# Redesigning a minibinder against a Nif11 domain

The binder covered a largely hydrophobic surface formed by the helices of a Nif11 domain-containing protein from Cyanophyceae. Lysines, glutamates and loops bordered this patch, with the target's C-terminal tail nearby.

Target sequence: MAKQNAAQLLKAVKENQALKQRLKATENPEAFIKIAKESGYDFTQEELETEINKLSEEDLAAIINPGWGPRKHIHPR

Starting binder, 91 residues: MSLIRRIANQMILALEQNGMEEYPLFREIRDILRKVRDGPESDYERFANELMAKGRDLRDFVNAYESDFLFSFRMFFNILLLFLKSHIAHQ

Co-folded model of the target and the binder:
Amino acid sequence: MAKQNAAQLLKAVKENQALKQRLKATENPEAFIKIAKESGYDFTQEELETEINKLSEEDLAAIINPGWGPRKHIHPR
Amino acid sequence: MSLIRRIANQMILALEQNGMEEYPLFREIRDILRKVRDGPESDYERFANELMAKGRDLRDFVNAYESDFLFSFRMFFNILLLFLKSHIAHQ
């Protein structure tokens, strides 16, 4: 249950704009965890660490850089 | 390599893959991430403080754009800080 919640948070952020907006507004790491819990992703920091530690380097890279492709630069709007 | 160092390494690679070293803010963050990846654990408190000092500027940069990469990068910036603080507390 807790393992799935941490992994599901990492996946859901891309698909849930309301959650994404709340996480964008956070000012510190503690607020990030609080917002995740308020959104139904109930996990401890230790559980988050355990889930991320299970990832291969390839999987970790894909989560941190989800938009890899022919993009060269980020431009402001 | 520890989890902290793995995250720092992948964040460095991700910002370079997206060309973010063109921006001074990201060159500064990359320098700190290299310290976390390569430096001694005895300096983690100093490295964490350096990262925290960049938090507002990174937030403002990320919020100015619509980018899945920038959102994920900032999410892991915060996760790395949580793990650094936890590591320091267990010293």
């Amino acid at each position: 249950m807790a393992k799935q919640n941490a992994a599901q948070l990492l996946k859901a952020v891309k698909e849930n704009q309301a959650l994404k907006q709340r996480l964008k507004a956070t000012e510190n790491p503690e607020a990030f965890i609080k917002i995740a819990k308020e959104s139904g992703y109930d996990f401890t920091q230790e559980e988050l660490e355990t889930e991320i530690n299970k990832l291969s380097e390839e999987d970790l890279a894909a989560i941190i850089n989800p938009g890899w492709g022919p993009r060269k630069h980020i431009h402001p709007r | 390599m520890s989890l902290i160092r793995r995250i720092a390494n992948q964040m460095i690679l991700a910002l370079e893959q997206n060309g973010m070293e063109e921006y001074p803010l990201f060159r500064e963050i990359r320098d700190i991430l290299r310290k976390v990846r390569d430096g001694p654990e005895s300096d983690y408190e100093r490295f964490a403080n350096e990262l925290m000092a960049k938090g507002r500027d990174l937030r403002d940069f990320v919020n100015a754009y619509e980018s899945d990469f920038l959102f994920s990068f900032r999410m892991f910036f915060n996760i790395l800080l949580l793990f650094l603080k936890s590591h320091i507390a267990h010293q």

All structures and outcomes here came from computational prediction, and none was measured. Each round altered the working design, meaning the best one so far, and only improvements were carried forward.

## Helix contacts around target Ile52, Gln45 and Glu27

Round 1 made I7V in binder helix 1, where Ile7 grazed target Ile52, Leu60 and Ile64. With I7V introduced, predicted affinity held steady. Valine brushed the same residues, so the missing methyl group probably contributed little.

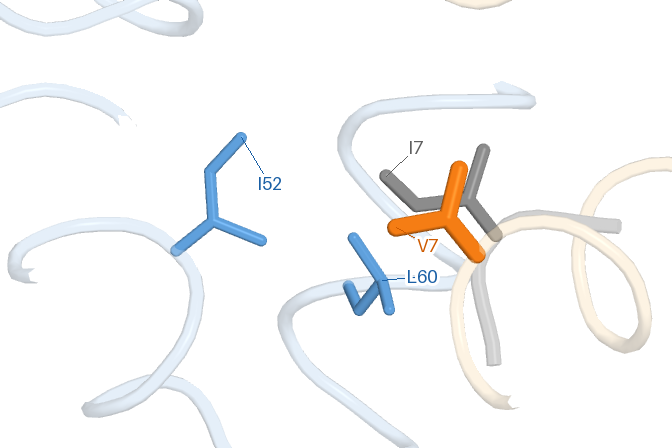
I7V near target Ile52 and Leu60, with the old side chain gray, the new one orange and target residues blue. Throughout, dashed lines are the polar contacts of just the one model drawn; the text counts only contacts that most of the models share.

Round 2 tried S86Y in helix 4, where serine had only skimmed target Gln45. Relative to the working design, this gave an equivalent predicted binder. Tyrosine lay against target Gln45 and hydrogen-bonded to Glu46, but polar bonds often gain little because they replace bonds to water.

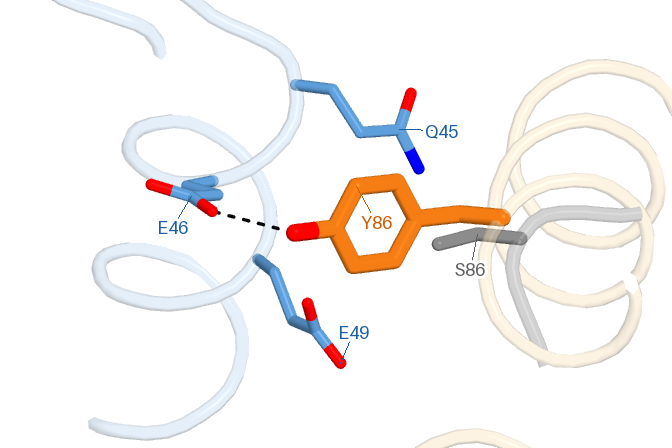
S86Y with target Gln45, Glu46 and Glu49.

Round 3 paired R59H in helix 3 with S86A. Arg59 had formed a salt bridge with target Glu27, while Ser86 skimmed target Gln45. The pair improved predicted binding and entered the working design.

His59 rested against target Glu27 and Ala86 against target Gln45, while binder Ala64 gained a backbone hydrogen bond to target Arg77. Alanine's preference for helices may have helped, but neither change was tested alone.

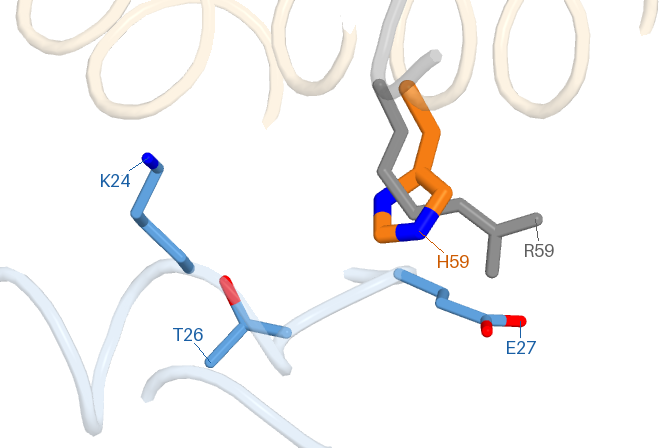
R59H with target Lys24, Thr26 and Glu27.

Round 4 combined D68Y and L82Y in helix 4. Asp68 had a salt bridge to target Lys20, and Leu82 nestled against target Pro29, Ile33 and Gln45. In terms of predicted binding, this was a large step backward.

Tyr68 still touched target Lys20 but could not pair with its charge, and Tyr82 exchanged target Pro29 for Leu48. The lost salt bridge, a bulky ring in a site suited to leucine, or both could have been responsible.

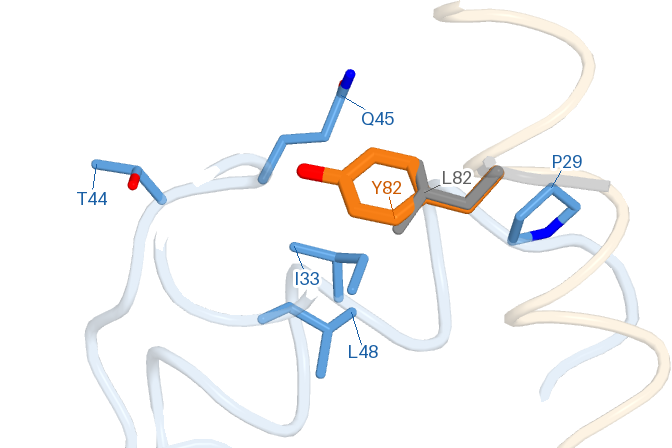
L82Y with target Pro29, Ile33, Thr44, Gln45 and Leu48.

## The target's tail and central patch

Round 5 made A48V and A64E in helix 3. Ala48 had no lasting target contact, whereas Ala64 bonded backbone to backbone with target Arg77. With both introduced, modelled affinity stayed level. Neither new residue held a target contact, suggesting that the bond to the tail was dispensable.

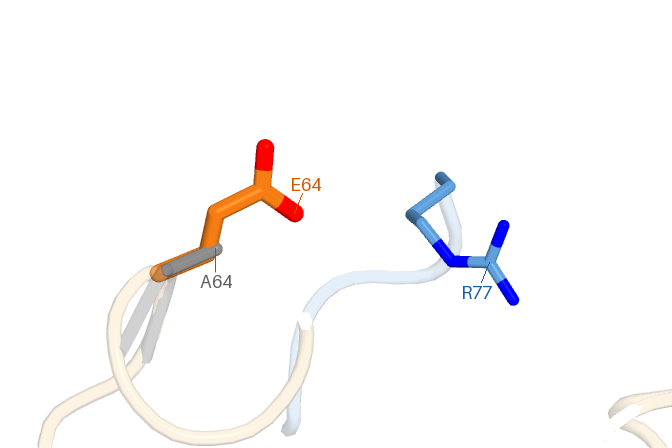
A64E with target Arg77.

Round 6 put L70V and I79M into helix 4. Leu70 had touched target Ile74, and Ile79 sat against target Phe32, Leu48 and Ile52. Relative to the working design, the result was a far poorer predicted binder.

Val70 lost the tail, as did several other binder residues, while Met79 kept its hydrophobic neighbours. Flexible methionine may have fitted less snugly than isoleucine, or valine may have weakened the helix; this round could not separate them.

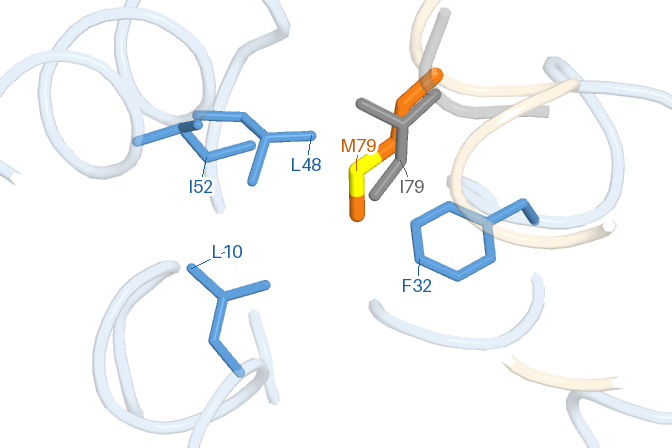
I79M with target Leu10, Phe32, Leu48 and Ile52.

Round 7 introduced S67D in the loop before helix 4, where serine lightly brushed target Ile74. This change tended to leave predicted binding alone. Aspartate made the same glancing contact, and its charge apparently found no partner.

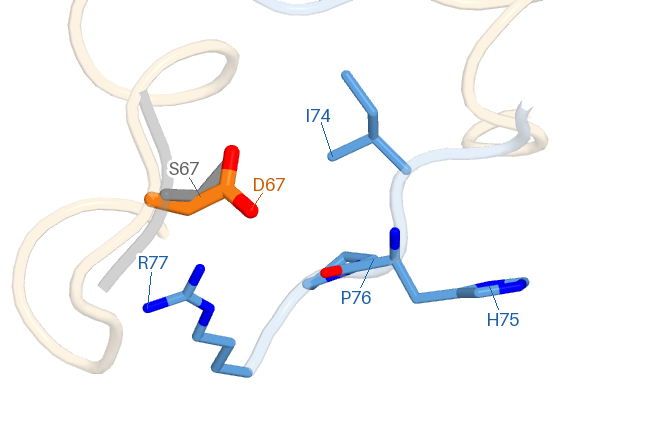
S67D with target Ile74, His75, Pro76 and Arg77.

Round 8 combined F69P and N78D in helix 4. Phe69 had leaned on target Asn65, and Asn78 on target Asn28 and Pro29. For computed binding, the pair was a step backward.

Pro69 instead met target Pro66, Gly67 and Trp68, while Asp78 kept only target Pro29. Proline may have reshaped the start of the helix, and aspartate may have been unwelcome near target Glu27 and Glu30.

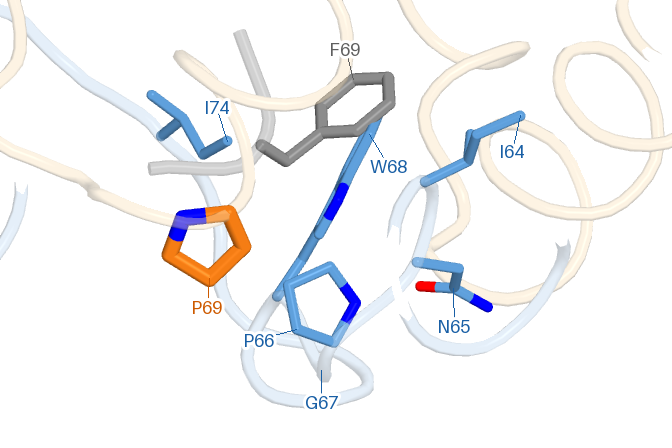
F69P with target Ile64 through Trp68 and Ile74.

## The rim around target Thr26, Glu57 and Asn65

Round 9 made R74Q in helix 4, where arginine lay against target Lys24 and hydrogen-bonded to its backbone. With R74Q introduced, predicted affinity rose sharply, and the change joined the working design.

Gln74 bonded to the backbone of target Thr26 instead. Binder Arg56 also settled against target Glu27, and binder Asn63 regained a bond to the backbone of target Lys24 that had disappeared in round 3. The shorter, neutral side chain probably let this target loop sit more closely against the binder.

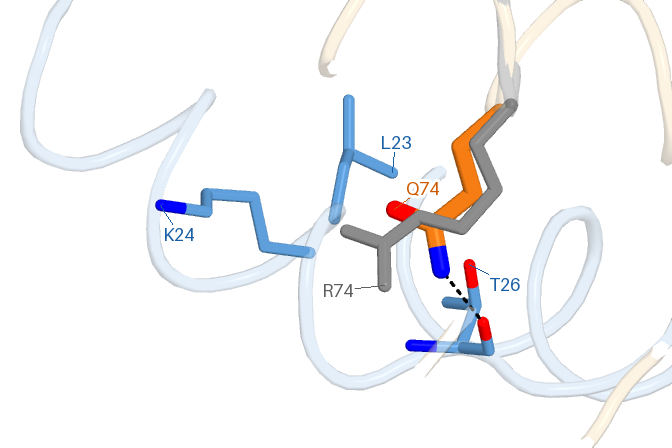
R74Q with target Leu23, Lys24 and Thr26.

Round 10 tried Q17E in helix 1, where glutamine hydrogen-bonded to target Asn65 and touched Trp68. Against the working design, this made an equivalent binder in the prediction. Glutamate lost the tryptophan contact but kept the hydrogen bond, which seemed sufficient.

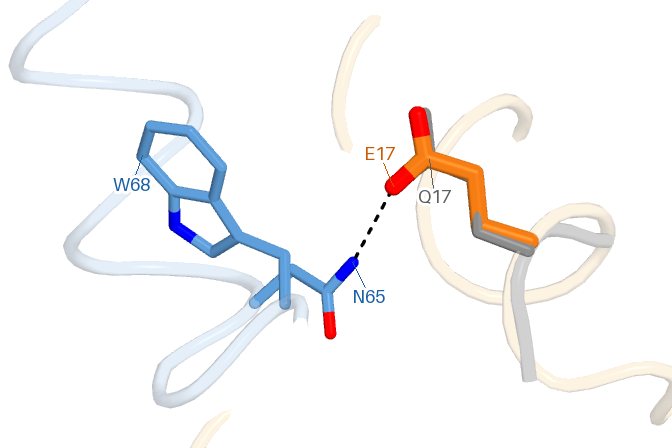
Q17E with target Asn65 and Trp68.

Round 11 tested A64E alone, at a helix 3 position that by now had no stable target contact. Expected binding was essentially unchanged. Glu64 only grazed target Pro76 and Arg77, presumably too loosely for its charge to help.

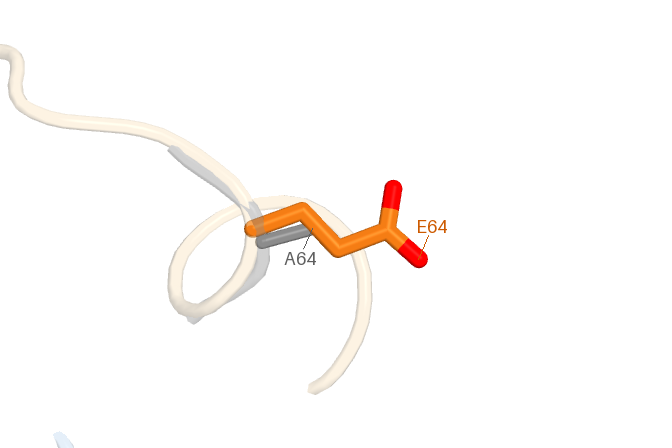
A64E, with no target residue close enough to draw.

Round 12 made Q10K in helix 1. Gln10 had hydrogen-bonded to target Glu57 and rested on Leu60 and Ala61. In predicted binding, this was neither a gain nor a loss. Lysine kept those neighbours and formed a salt bridge with target Glu57, but binder Arg6 and Met11 lost contacts, possibly cancelling any benefit.

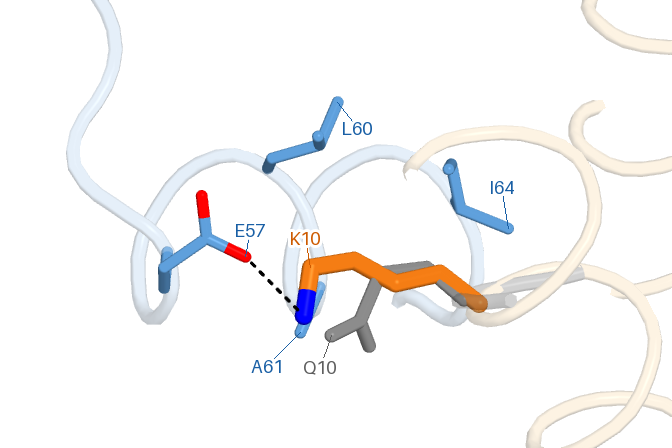
Q10K with target Glu57, Leu60, Ala61 and Ile64.

## Helix 3 opposite target Glu27

Round 13 introduced H59N. Histidine had bonded to the backbone of target Lys24 and touched Ala25 and Glu27. With asparagine in place, computed affinity held steady. Asn59 retained only target Glu27, although a new bond from binder Asn78 to the backbone of target Thr26 may have compensated.

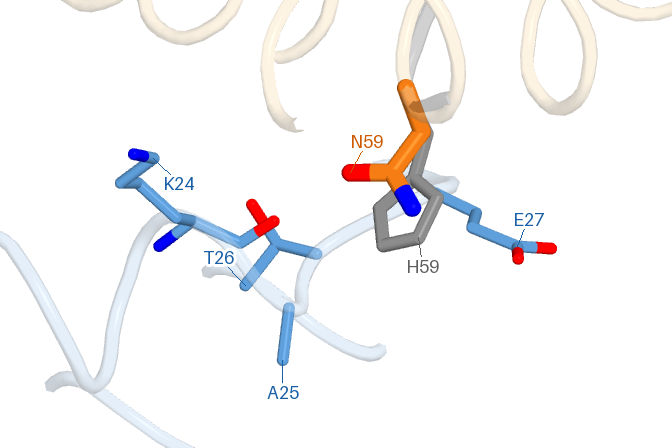
H59N with target Lys24, Ala25, Thr26 and Glu27.

Round 14 tried R56K, replacing an arginine salt-bridged to target Glu27. Relative to the working design, the variant was predicted to bind equally well. Lysine scarcely reached that glutamate, suggesting that the bridge had contributed little.

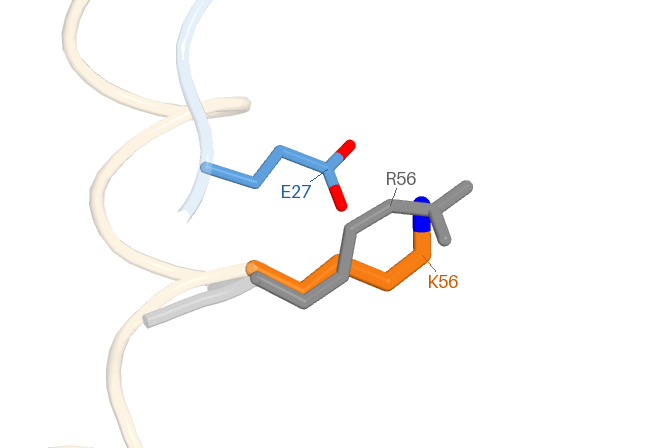
R56K with target Glu27.

Round 15 made G55R, where glycine had only faint contact with target Glu27. This change greatly worsened predicted binding. Arginine pressed against that glutamate, while binder Gln74 and Asn78 lost their hydrogen bonds to target Thr26, and binder His59 left target Ala25. The added bulk probably displaced the loop, outweighing any attraction between opposite charges.

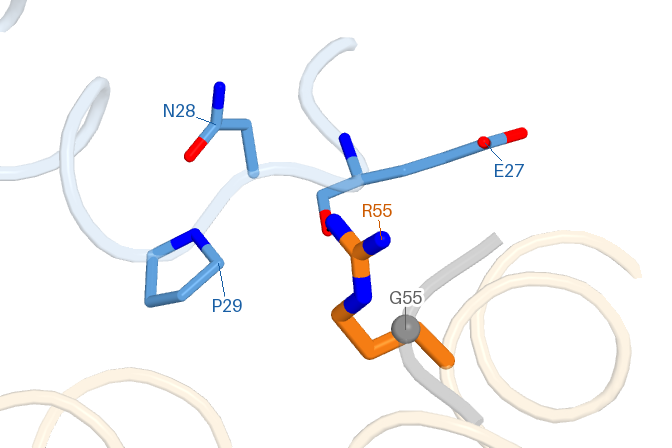
G55R with target Glu27, Asn28 and Pro29.

## Helix 1 and the end of helix 4

Round 16 combined Q17E and A86K. Gln17 had contacted target Asn65 and Trp68, and Ala86 sat against target Gln45. In terms of modelled binding, this was a step backward.

Glu17 kept its bond to target Asn65. Lys86 left target Gln45 for Glu46 and a salt bridge with Glu49, while binder Lys85 lost target Pro29. Since Q17E alone had been neutral, A86K or its combination with Q17E was the likely cause. Size alone was an unconvincing explanation, because tyrosine had earlier been tolerated here.

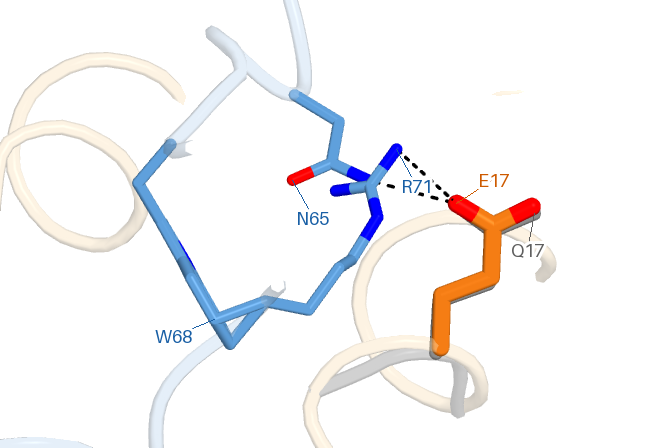
Q17E with target Asn65, Trp68 and Arg71.

Round 17 made Q10N, shortening the glutamine that contacted target Glu57, Leu60 and Ala61. With Q10N introduced, predicted affinity stayed about the same. Asparagine lost target Leu60 but kept Ala61 and the bond to Glu57, so various polar partners for that glutamate appeared adequate.

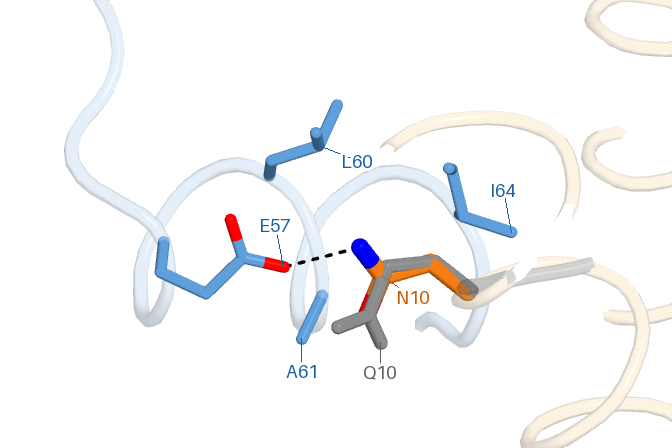
Q10N with target Glu57, Leu60, Ala61 and Ile64.

## The interface as a whole

The best design was the one from round 9. It carried R59H, R74Q and S86A and was predicted to bind far better than the starting binder.

Final sequence: MSLIRRIANQMILALEQNGMEEYPLFREIRDILRKVRDGPESDYERFANELMAKGRDLHDFVNAYESDFLFSFQMFFNILLLFLKAHIAHQ

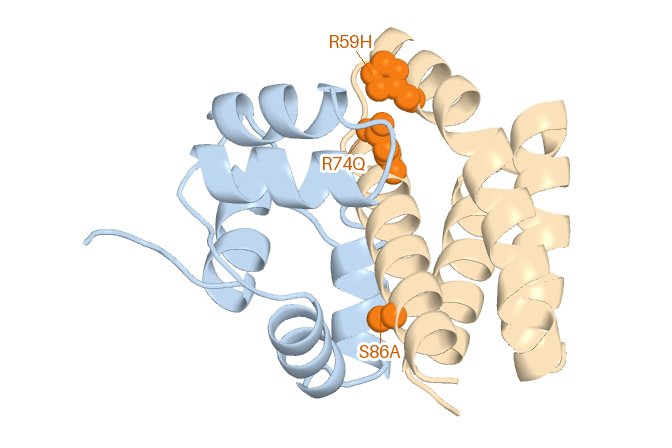
The final complex, with the target pale blue, the binder pale orange and side chains that differ from the start as orange spheres.

The predictions favored a hydrophobic helix 4 face, with binder Phe71, Met75, Phe76, Ile79, Leu82 and Phe83 covering the target's helices, although none of these was changed alone. Binder Asp68 and Lys85 flanked that face, pairing with target Lys20 and Glu30. Helix 1 supplied polar partners for target Glu57 and Asn65, with some latitude at binder positions 10 and 17.

The clearest preferences lay beside the target's Thr26 loop: glutamine over arginine at binder position 74 and glycine over arginine at 55, with Asn78 also bonding to the loop. The predictions argued against crowding that loop, against lysine at binder position 86 (at least alongside Q17E), and against the pairs D68Y/L82Y, L70V/I79M and F69P/N78D. They favored a close, hydrogen-bonded fit at the loop over additional salt bridges at the rim.